Comparing substitutions in a minibinder against Structural protein 5

The target was Structural protein 5, or a domain of it: MKLKKQIELLNNMLKTHDEKVDEHFPTDEKQVPAYAKAQYMDLFGILQDVAEAFETVSPFSKASKKALVIFVTNINEHSEMVDEIMEDTDYENWTKEQDEHYTGVFYYDLHKTVEETIEEMKEV

The starting minibinder had this sequence: MTQEEIDKTGRELLKKAKKYIKALKEVLENGMSKKAYKKVDKAYKELKEFGIKSYEEELKEEQ

Backbone model:
Amino acid sequence: MKLKKQIELLNNMLKTHDEKVDEHFPTDEKQVPAYAKAQYMDLFGILQDVAEAFETVSPFSKASKKALVIFVTNINEHSEMVDEIMEDTDYENWTKEQDEHYTGVFYYDLHKTVEETIEEMKEV
Amino acid sequence: MTQEEIDKTGRELLKKAKKYIKALKEVLENGMSKKAYKKVDKAYKELKEFGIKSYEEELKEEQ
């Protein structure tokens, strides 16, 4: 498997994220929206750390370059979905319910995006 | 391509990827505005164009 180190890092960080969510998910429903936003931002922190970890790859391989393209392409597809929803639903005028709902949608989509990226890297 | 060329272009690609991810994270931390997303979109387009160009050069070598 050409991208073993990158795949292991991404898997381990995602697993750590998921374990924290399982352990610390709020019991008070009023706290869930703020927690979901924090966890959505945590996924972006993971993505940033993974990108920085590619700096330890020396020398670079063609597989590592392809993995970087896959990685940022998938993140961008997520970002385009977010942007389209925000424009289509008039983000500046969201109700509290819309904000909570779309935060959940964005979080699940990004989490799925990370999982799909891992699977695509395995096939490089 | 030589290994030195692969390494150089890979490091430049990584630099562009880090810039894109950082810009995107900052947009989400500071509010989601149309102006901020234009900056992200510009950074992504530069990254994509560089990545596509590098991949096409590798295909030429395989032929």
């Amino acid at each position: 498997m050409k991208l073993k180190k990158q795949i292991e890092l991404l898997n381990n960080m995602l697993k750590t994220h998921d374990e924290k969510v399982d352990e610390h998910f709020p019991t008070d429903e009023k706290q869930v929206p703020a927690y979901a936003k924090a966890q959505y931002m945590d996924l972006f922190g993971i993505l940033q750390d993974v990108a920085e970890a590619f700096e330890t790859v020396s020398p670079f391989s063609k597989a590592s370059k392809k993995a970087l393209v896959i990685f940022v392409t998938n993140i961008n597809e997520h970002s385009e979905m977010v942007d389209e929803i925000m424009e289509d639903t008039d983000y500046e005028n969201w109700t509290k319910e819309q904000d909570e709902h779309y935060t959940g949608v964005f979080y699940y989509d990004l989490h799925k995006t990370v999982e799909e990226t891992i699977e695509e890297m395995k096939e490089v | 391509m030589t290994q030195e060329e692969i390494d150089k272009t890979g490091r430049e690609l990584l630099k562009k990827a880090k810039k894109y991810i950082k810009a995107l994270k900052e947009v989400l931390e500071n509010g989601m505005s149309k102006k901020a997303y234009k900056k992200v979109d510009k950074a992504y387009k530069e990254l994509k164009e560089f990545g596509i160009k590098s991949y096409e050069e590798e295909l030429k070598e395989e032929q």

Every structure and binding outcome described here was computed, and none was measured.

1. The substitution Y to M at position 44, in the binder's second helix, left predicted binding about the same. The tyrosine had rested against the target's N76. The methionine variant could not be placed on the target with confidence, so its contacts offered no explanation. The starting design remained the template, the sequence on which further substitutions were made.

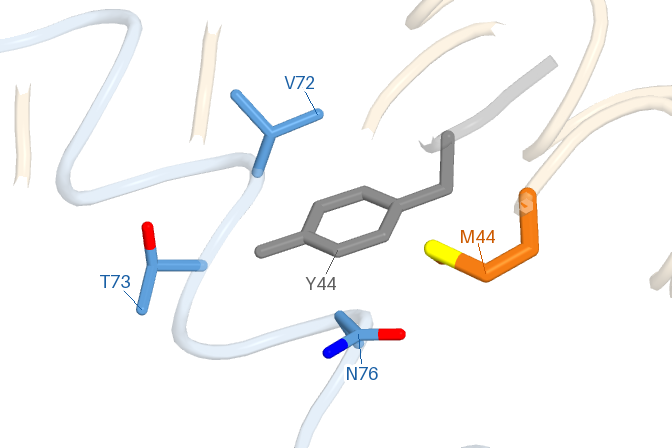
Y to M at binder position 44, with the old side chain in gray, the new one in orange, and target residues V72, T73 and N76 in blue. Throughout, dashed lines are the polar contacts of just the one model drawn; the text counts only contacts that most of the models share.

2. A variant with S to E at position 54, also in the second helix, came out level with the template. The serine had only grazed the target's K65, whereas the longer, negatively charged glutamate lay against it and formed a salt bridge. An exposed charge pair may gain little over its interactions with water, which could explain the tie. The serine was kept.

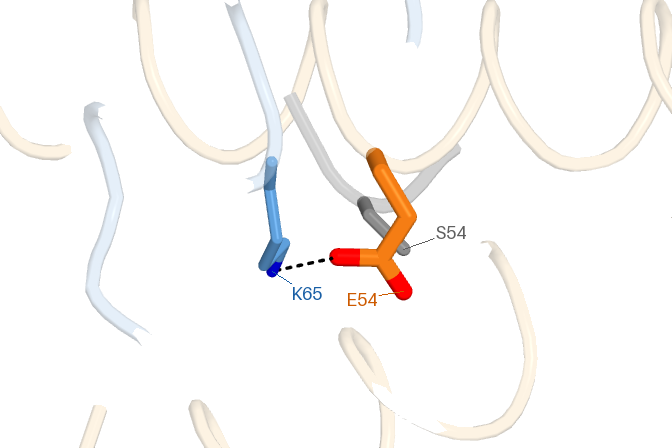
S to E at position 54, shown with the target's K65.

3. Changing L to W at position 13, in the first helix, gave a poorer predicted binder. The leucine had fitted against the target's K65 and L68, and the tryptophan variant had no reliably modelled arrangement. The large indole ring may have been too bulky to sit against this target helix. The template was unchanged.

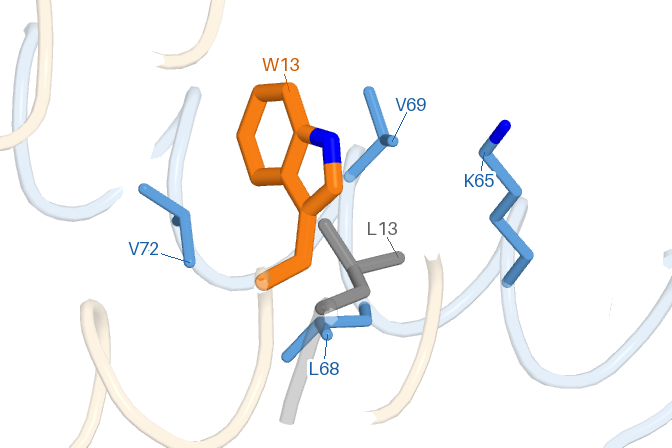
L to W at position 13, shown with target residues K65, L68, V69 and V72.

4. Two first-helix substitutions, Q to V at position 3 and T to D at position 9, together made no appreciable difference to the prediction. Valine preserved the contact with the target's P59 but could not supply glutamine's hydrogen bond to the F60 backbone. Aspartate only brushed the target's K65, to which threonine had been hydrogen bonded. Those bonds seemed dispensable here, although opposing effects could have cancelled. Neither substitution was retained.

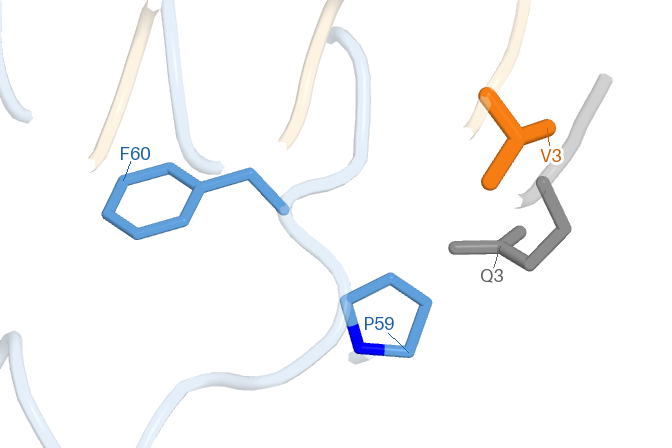
Q to V at position 3, shown with the target's P59 and F60.

5. With L to M at position 24, in the first helix, the design was predicted to bind far more tightly. Leucine had touched the target's F44 and S79, while methionine lay against Y40 and F44. Its flexible, sulfur-containing side chain often suits aromatic rings, a plausible source of the gain. Contacts also shifted farther away, with the binder's I6 gaining the target's F60 and K65 while leaving S61. This variant became the template.

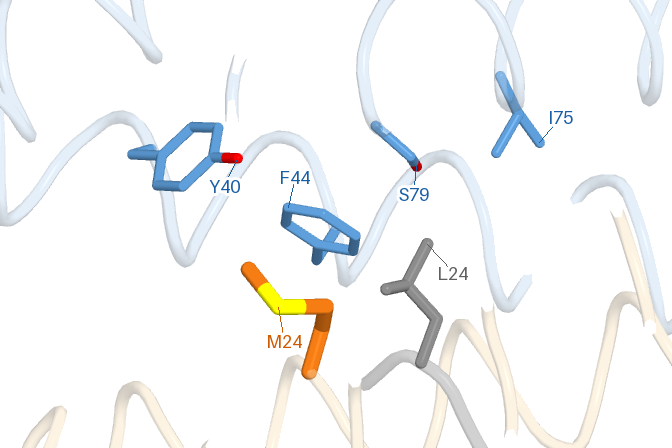
L to M at position 24, shown with target residues Y40, F44, I75 and S79.

6. The substitution L to V at position 13 was strongly disfavored by the calculation. In the template, leucine spanned a hydrophobic patch made of the target's L68, V69 and V72, but valine reached only V72. Valine is shorter and also less suited to a helix. Taken with the tryptophan result, this suggested a site that needed a side chain of about leucine's size and shape, and leucine stayed.

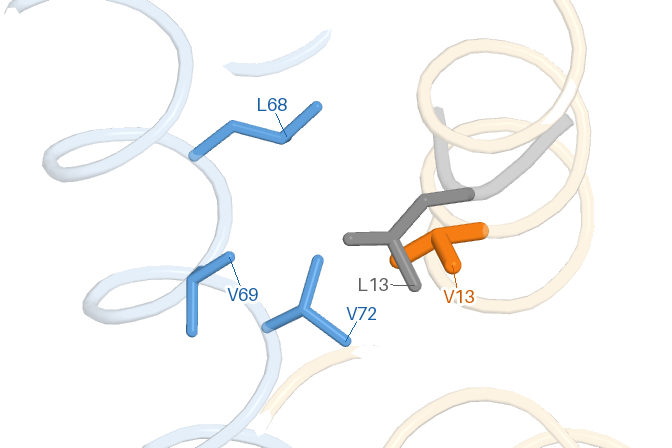
L to V at position 13, shown with the target's L68, V69 and V72.

7. A variant carrying Y to N at position 44 came out behind in the prediction. In this template the tyrosine lay across the target's S79, E80 and D83, and asparagine offered just a hydrogen bond to S79. Since methionine had been tolerated earlier, the position may have preferred a sizeable, partly nonpolar side chain without needing a ring. Tyrosine was kept.

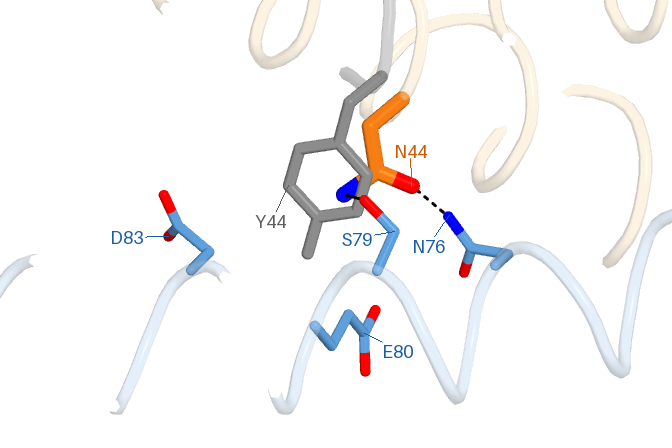
Y to N at position 44, shown with target residues N76, S79, E80 and D83.

8. Changing T to Q at position 9 produced a predicted loss. Glutamine made a hydrogen bond to the target's K65, as threonine had, and also leaned against that lysine. The contacts therefore did not explain the outcome, a reminder that extra contact need not mean a better prediction. The template kept its threonine.

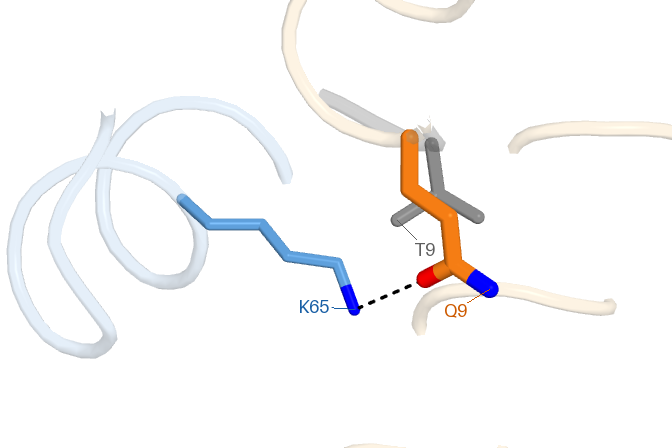
T to Q at position 9, shown with the target's K65.

9. The pair R to K at position 11, in the first helix, and E to L at position 58, in the second, was favored by the calculation. Lysine stayed against the target's F60 but gave up arginine's hydrogen bonds to the backbone of E55 and V57. Leucine lost glutamate's salt bridge with the target's K65 while still touching K66 and V69, and the binder's L14 gained contact with F60. A nonpolar side chain may have better suited V69 and the hydrocarbon stem of K66, but neither substitution could be credited alone. Both entered the template.

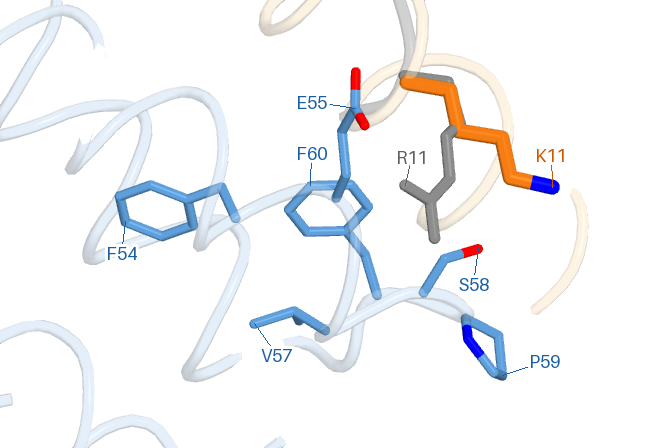
R to K at position 11, shown with target residues F54, E55, V57, S58, P59 and F60.

10. With L to P at position 14, midway along the first helix, the variant was predicted to bind much more weakly. Leucine had nestled among the target's A51, F54, E55, F60 and L68, and proline no longer reached A51 or F60. The binder's D7 and T9 also lost their hydrogen bonds to the target. Proline lacks the backbone hydrogen that a helix relies on, so it probably distorted this segment as well as underfilling the site. It was not adopted.

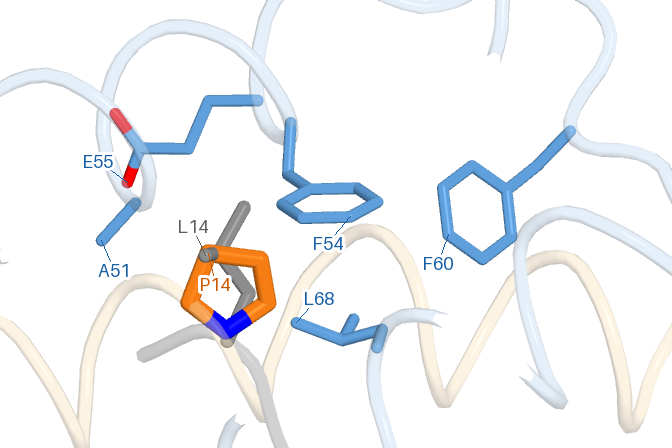
L to P at position 14, shown with the target's A51, F54, E55, F60 and L68.

11. Combining D to I at position 7 with Y to L at position 20, both in the first helix, brought a large predicted loss. Aspartate had touched the target's P59 and hydrogen bonded to the F60 backbone, while tyrosine had met the target's I75 and hydrogen bonded to S79. Neither new side chain could form such bonds, but the modelled complex was too uncertain to interpret, and the two effects could not be separated. Both original residues stayed.

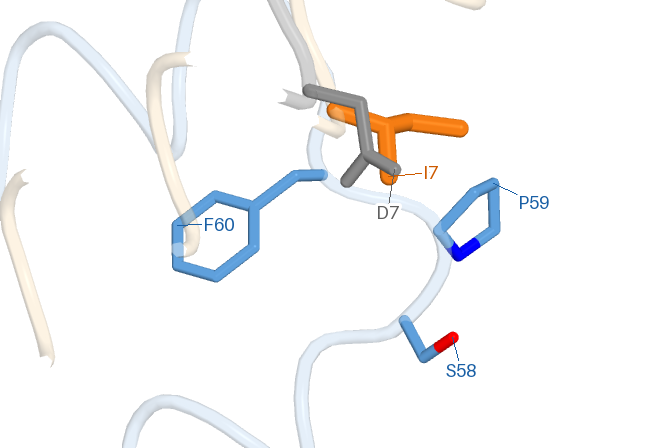
D to I at position 7, shown with target residues S58, P59 and F60.

12. The substitution D to A at position 41, in the second helix, was neither favored nor disfavored. Aspartate had sat near the target's D83, another negative charge, and alanine made no consistent contact with the target. Any repulsion relieved was apparently too weak to matter, perhaps because water screened it. The template stood.

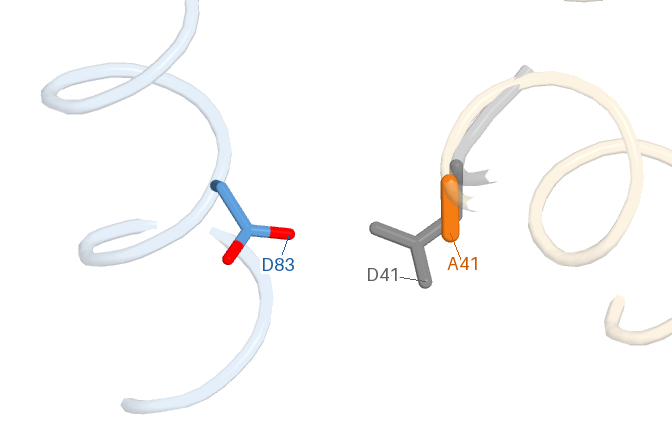
D to A at position 41, shown with the target's D83.

13. Changing L to D at position 58 made a poorer predicted binder. Aspartate formed a salt bridge with the target's K65 but gave up leucine's contacts with K66 and V69, and the binder's T9 lost its hydrogen bond to K65. Nonpolar contact seemed more useful here than a charge pair. That agreed with variant 9, although aspartate is shorter than the original glutamate and so was not a direct reversal. Leucine remained.

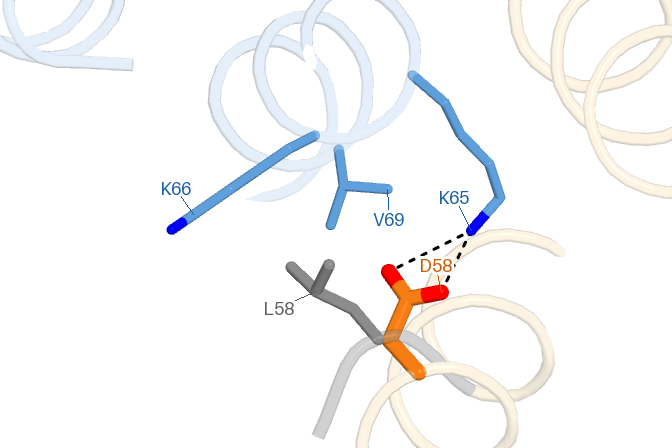
L to D at position 58, shown with target residues K65, K66 and V69.

14. A variant with L to Y at position 14 came out far behind. Leucine had occupied the largely hydrophobic site around the target's F54, F60 and L68, whereas the calculation found no dependable placement for the tyrosine variant. A rigid ring with a polar tip may have been too large for that space. As with proline, the result pointed to a close fit for leucine, which was kept.

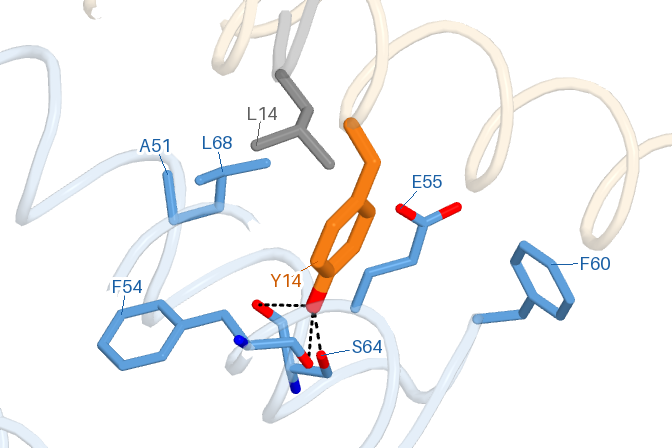
L to Y at position 14, shown with the target's A51, F54, E55, F60, S64 and L68.

15. The substitution Y to E at position 37, in the second helix, yielded a predicted gain. Tyrosine had hydrogen bonded to the target's D83 and rested on M86 and Y91. Glutamate instead hydrogen bonded to Y91, despite lying near the target's negatively charged E92. Elsewhere, the binder's K48 gained a salt bridge with the target's E80, while a few contacts lapsed, including that of binder M24 with target Y40. The new polar pairings may have outweighed the losses, though the contacts left this uncertain. This variant became the template.

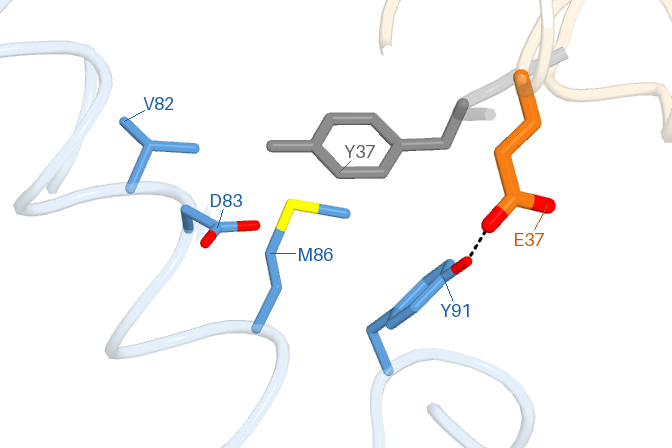
Y to E at position 37, shown with target residues V82, D83, M86 and Y91.

16. Together, Q to I at position 3 and T to Y at position 9 were heavily disfavored. The original residues had hydrogen bonded to the target's F60 backbone and K65, respectively. The variant was modelled in a different orientation, with isoleucine among target residues including Y40, W94 and F106, and tyrosine against M41 and F44. Added hydrophobic surface may have encouraged this arrangement, since variant 4 had lost the same bonds without penalty. Neither substitution was carried forward.

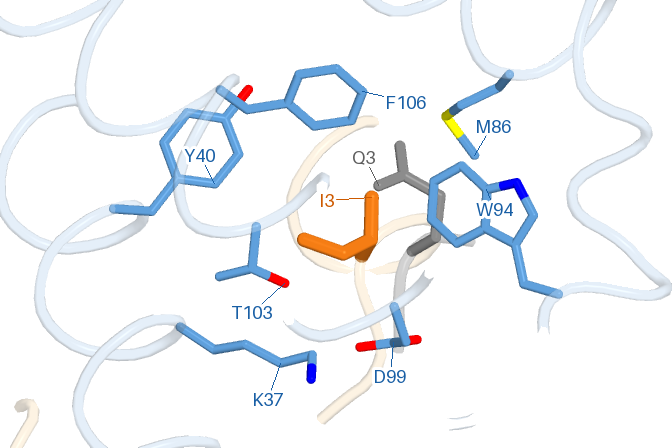
Q to I at position 3, with the old binder laid onto the new pose, shown with target residues K37, Y40, M86, W94, D99, T103 and F106.

17. Pairing D to E at position 7 with E to W at position 57, in the second helix, left the prediction essentially unchanged. Glutamate at position 7 scarcely reached the target's F60, losing aspartate's hydrogen bond to that backbone. Tryptophan exchanged a salt bridge with the target's K65 for broad contact with K62, K65, K66 and V69. The binder's K11 and L14 also left F60, so gains along the target helix may have offset losses at the loop. The template was retained.

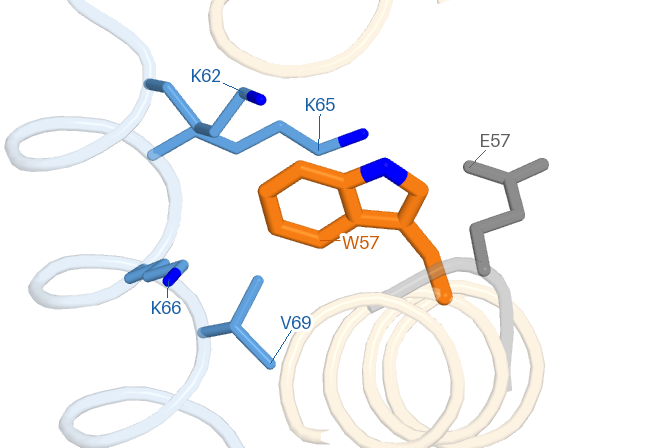
E to W at position 57, shown with the target's K62, K65, K66 and V69.

18. With M to E at position 1, just ahead of the first helix, the design was predicted to bind more weakly. Methionine had made only glancing contact with the target's K65, and glutamate formed a salt bridge with it. That seemingly helpful contact did not account for the loss. Methionine was kept.

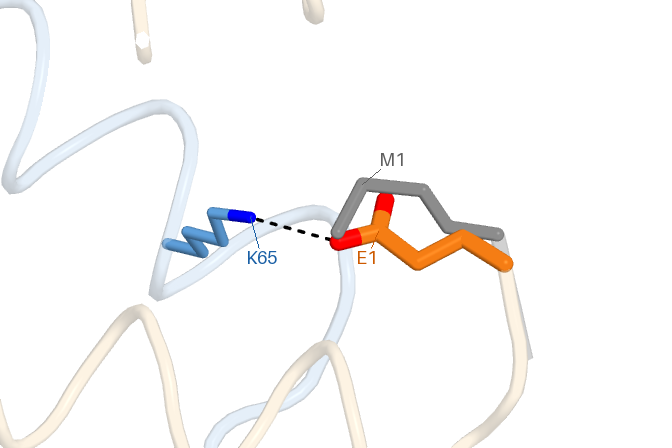
M to E at position 1, shown with the target's K65.

The best design was variant 15, which carried R to K at position 11, L to M at position 24, Y to E at position 37 and E to L at position 58. It was a far better predicted binder than the start, and its interface was modelled with confidence.

Its sequence was: MTQEEIDKTGKELLKKAKKYIKAMKEVLENGMSKKAEKKVDKAYKELKEFGIKSYEELLKEEQ

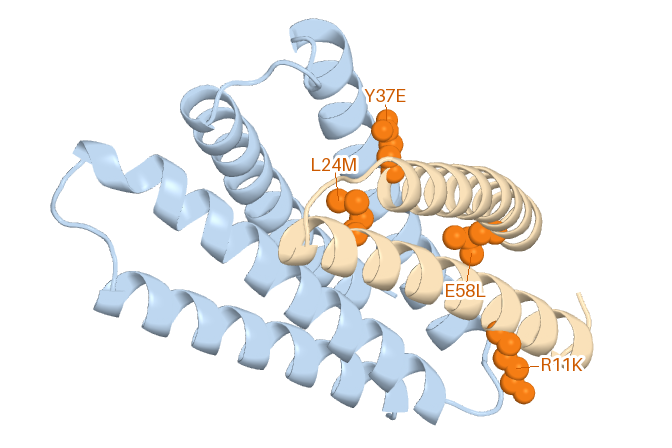
The whole final complex, with the target in pale blue, the binder in pale orange and the side chains that differ from the start as orange spheres.

Against this target, the predictions favored a first helix with closely fitted hydrophobic side chains. Leucine suited position 13, against the target's L68, V69 and V72, and position 14, among the target's F54, F60 and L68. Methionine at position 24, beside the target's F44, gave the only large predicted gain from a single step. The binder's I21 and L28 extended this face but were never varied. Its D7 and Y20 supplied hydrogen bonds, and making both nonpolar was strongly disfavored, although their separate roles remained unresolved.

On the second helix, the predictions favored glutamate at position 37 near the target's Y91, a sizeable side chain at position 44, and leucine over aspartate at position 58 near the target's K66. Lysine at position 11, in the first helix, was favored in combination with that leucine and was not tested alone.

The calculations argued against bulky aromatic rings at positions 13 and 14, the shorter valine at 13, proline at 14, and larger replacements for threonine at 9. They also gave no reward for new salt bridges to the target's K65, whether from position 1, 54 or 58. Overall, they favored preserving a snug nonpolar fit over adding charge pairs around it.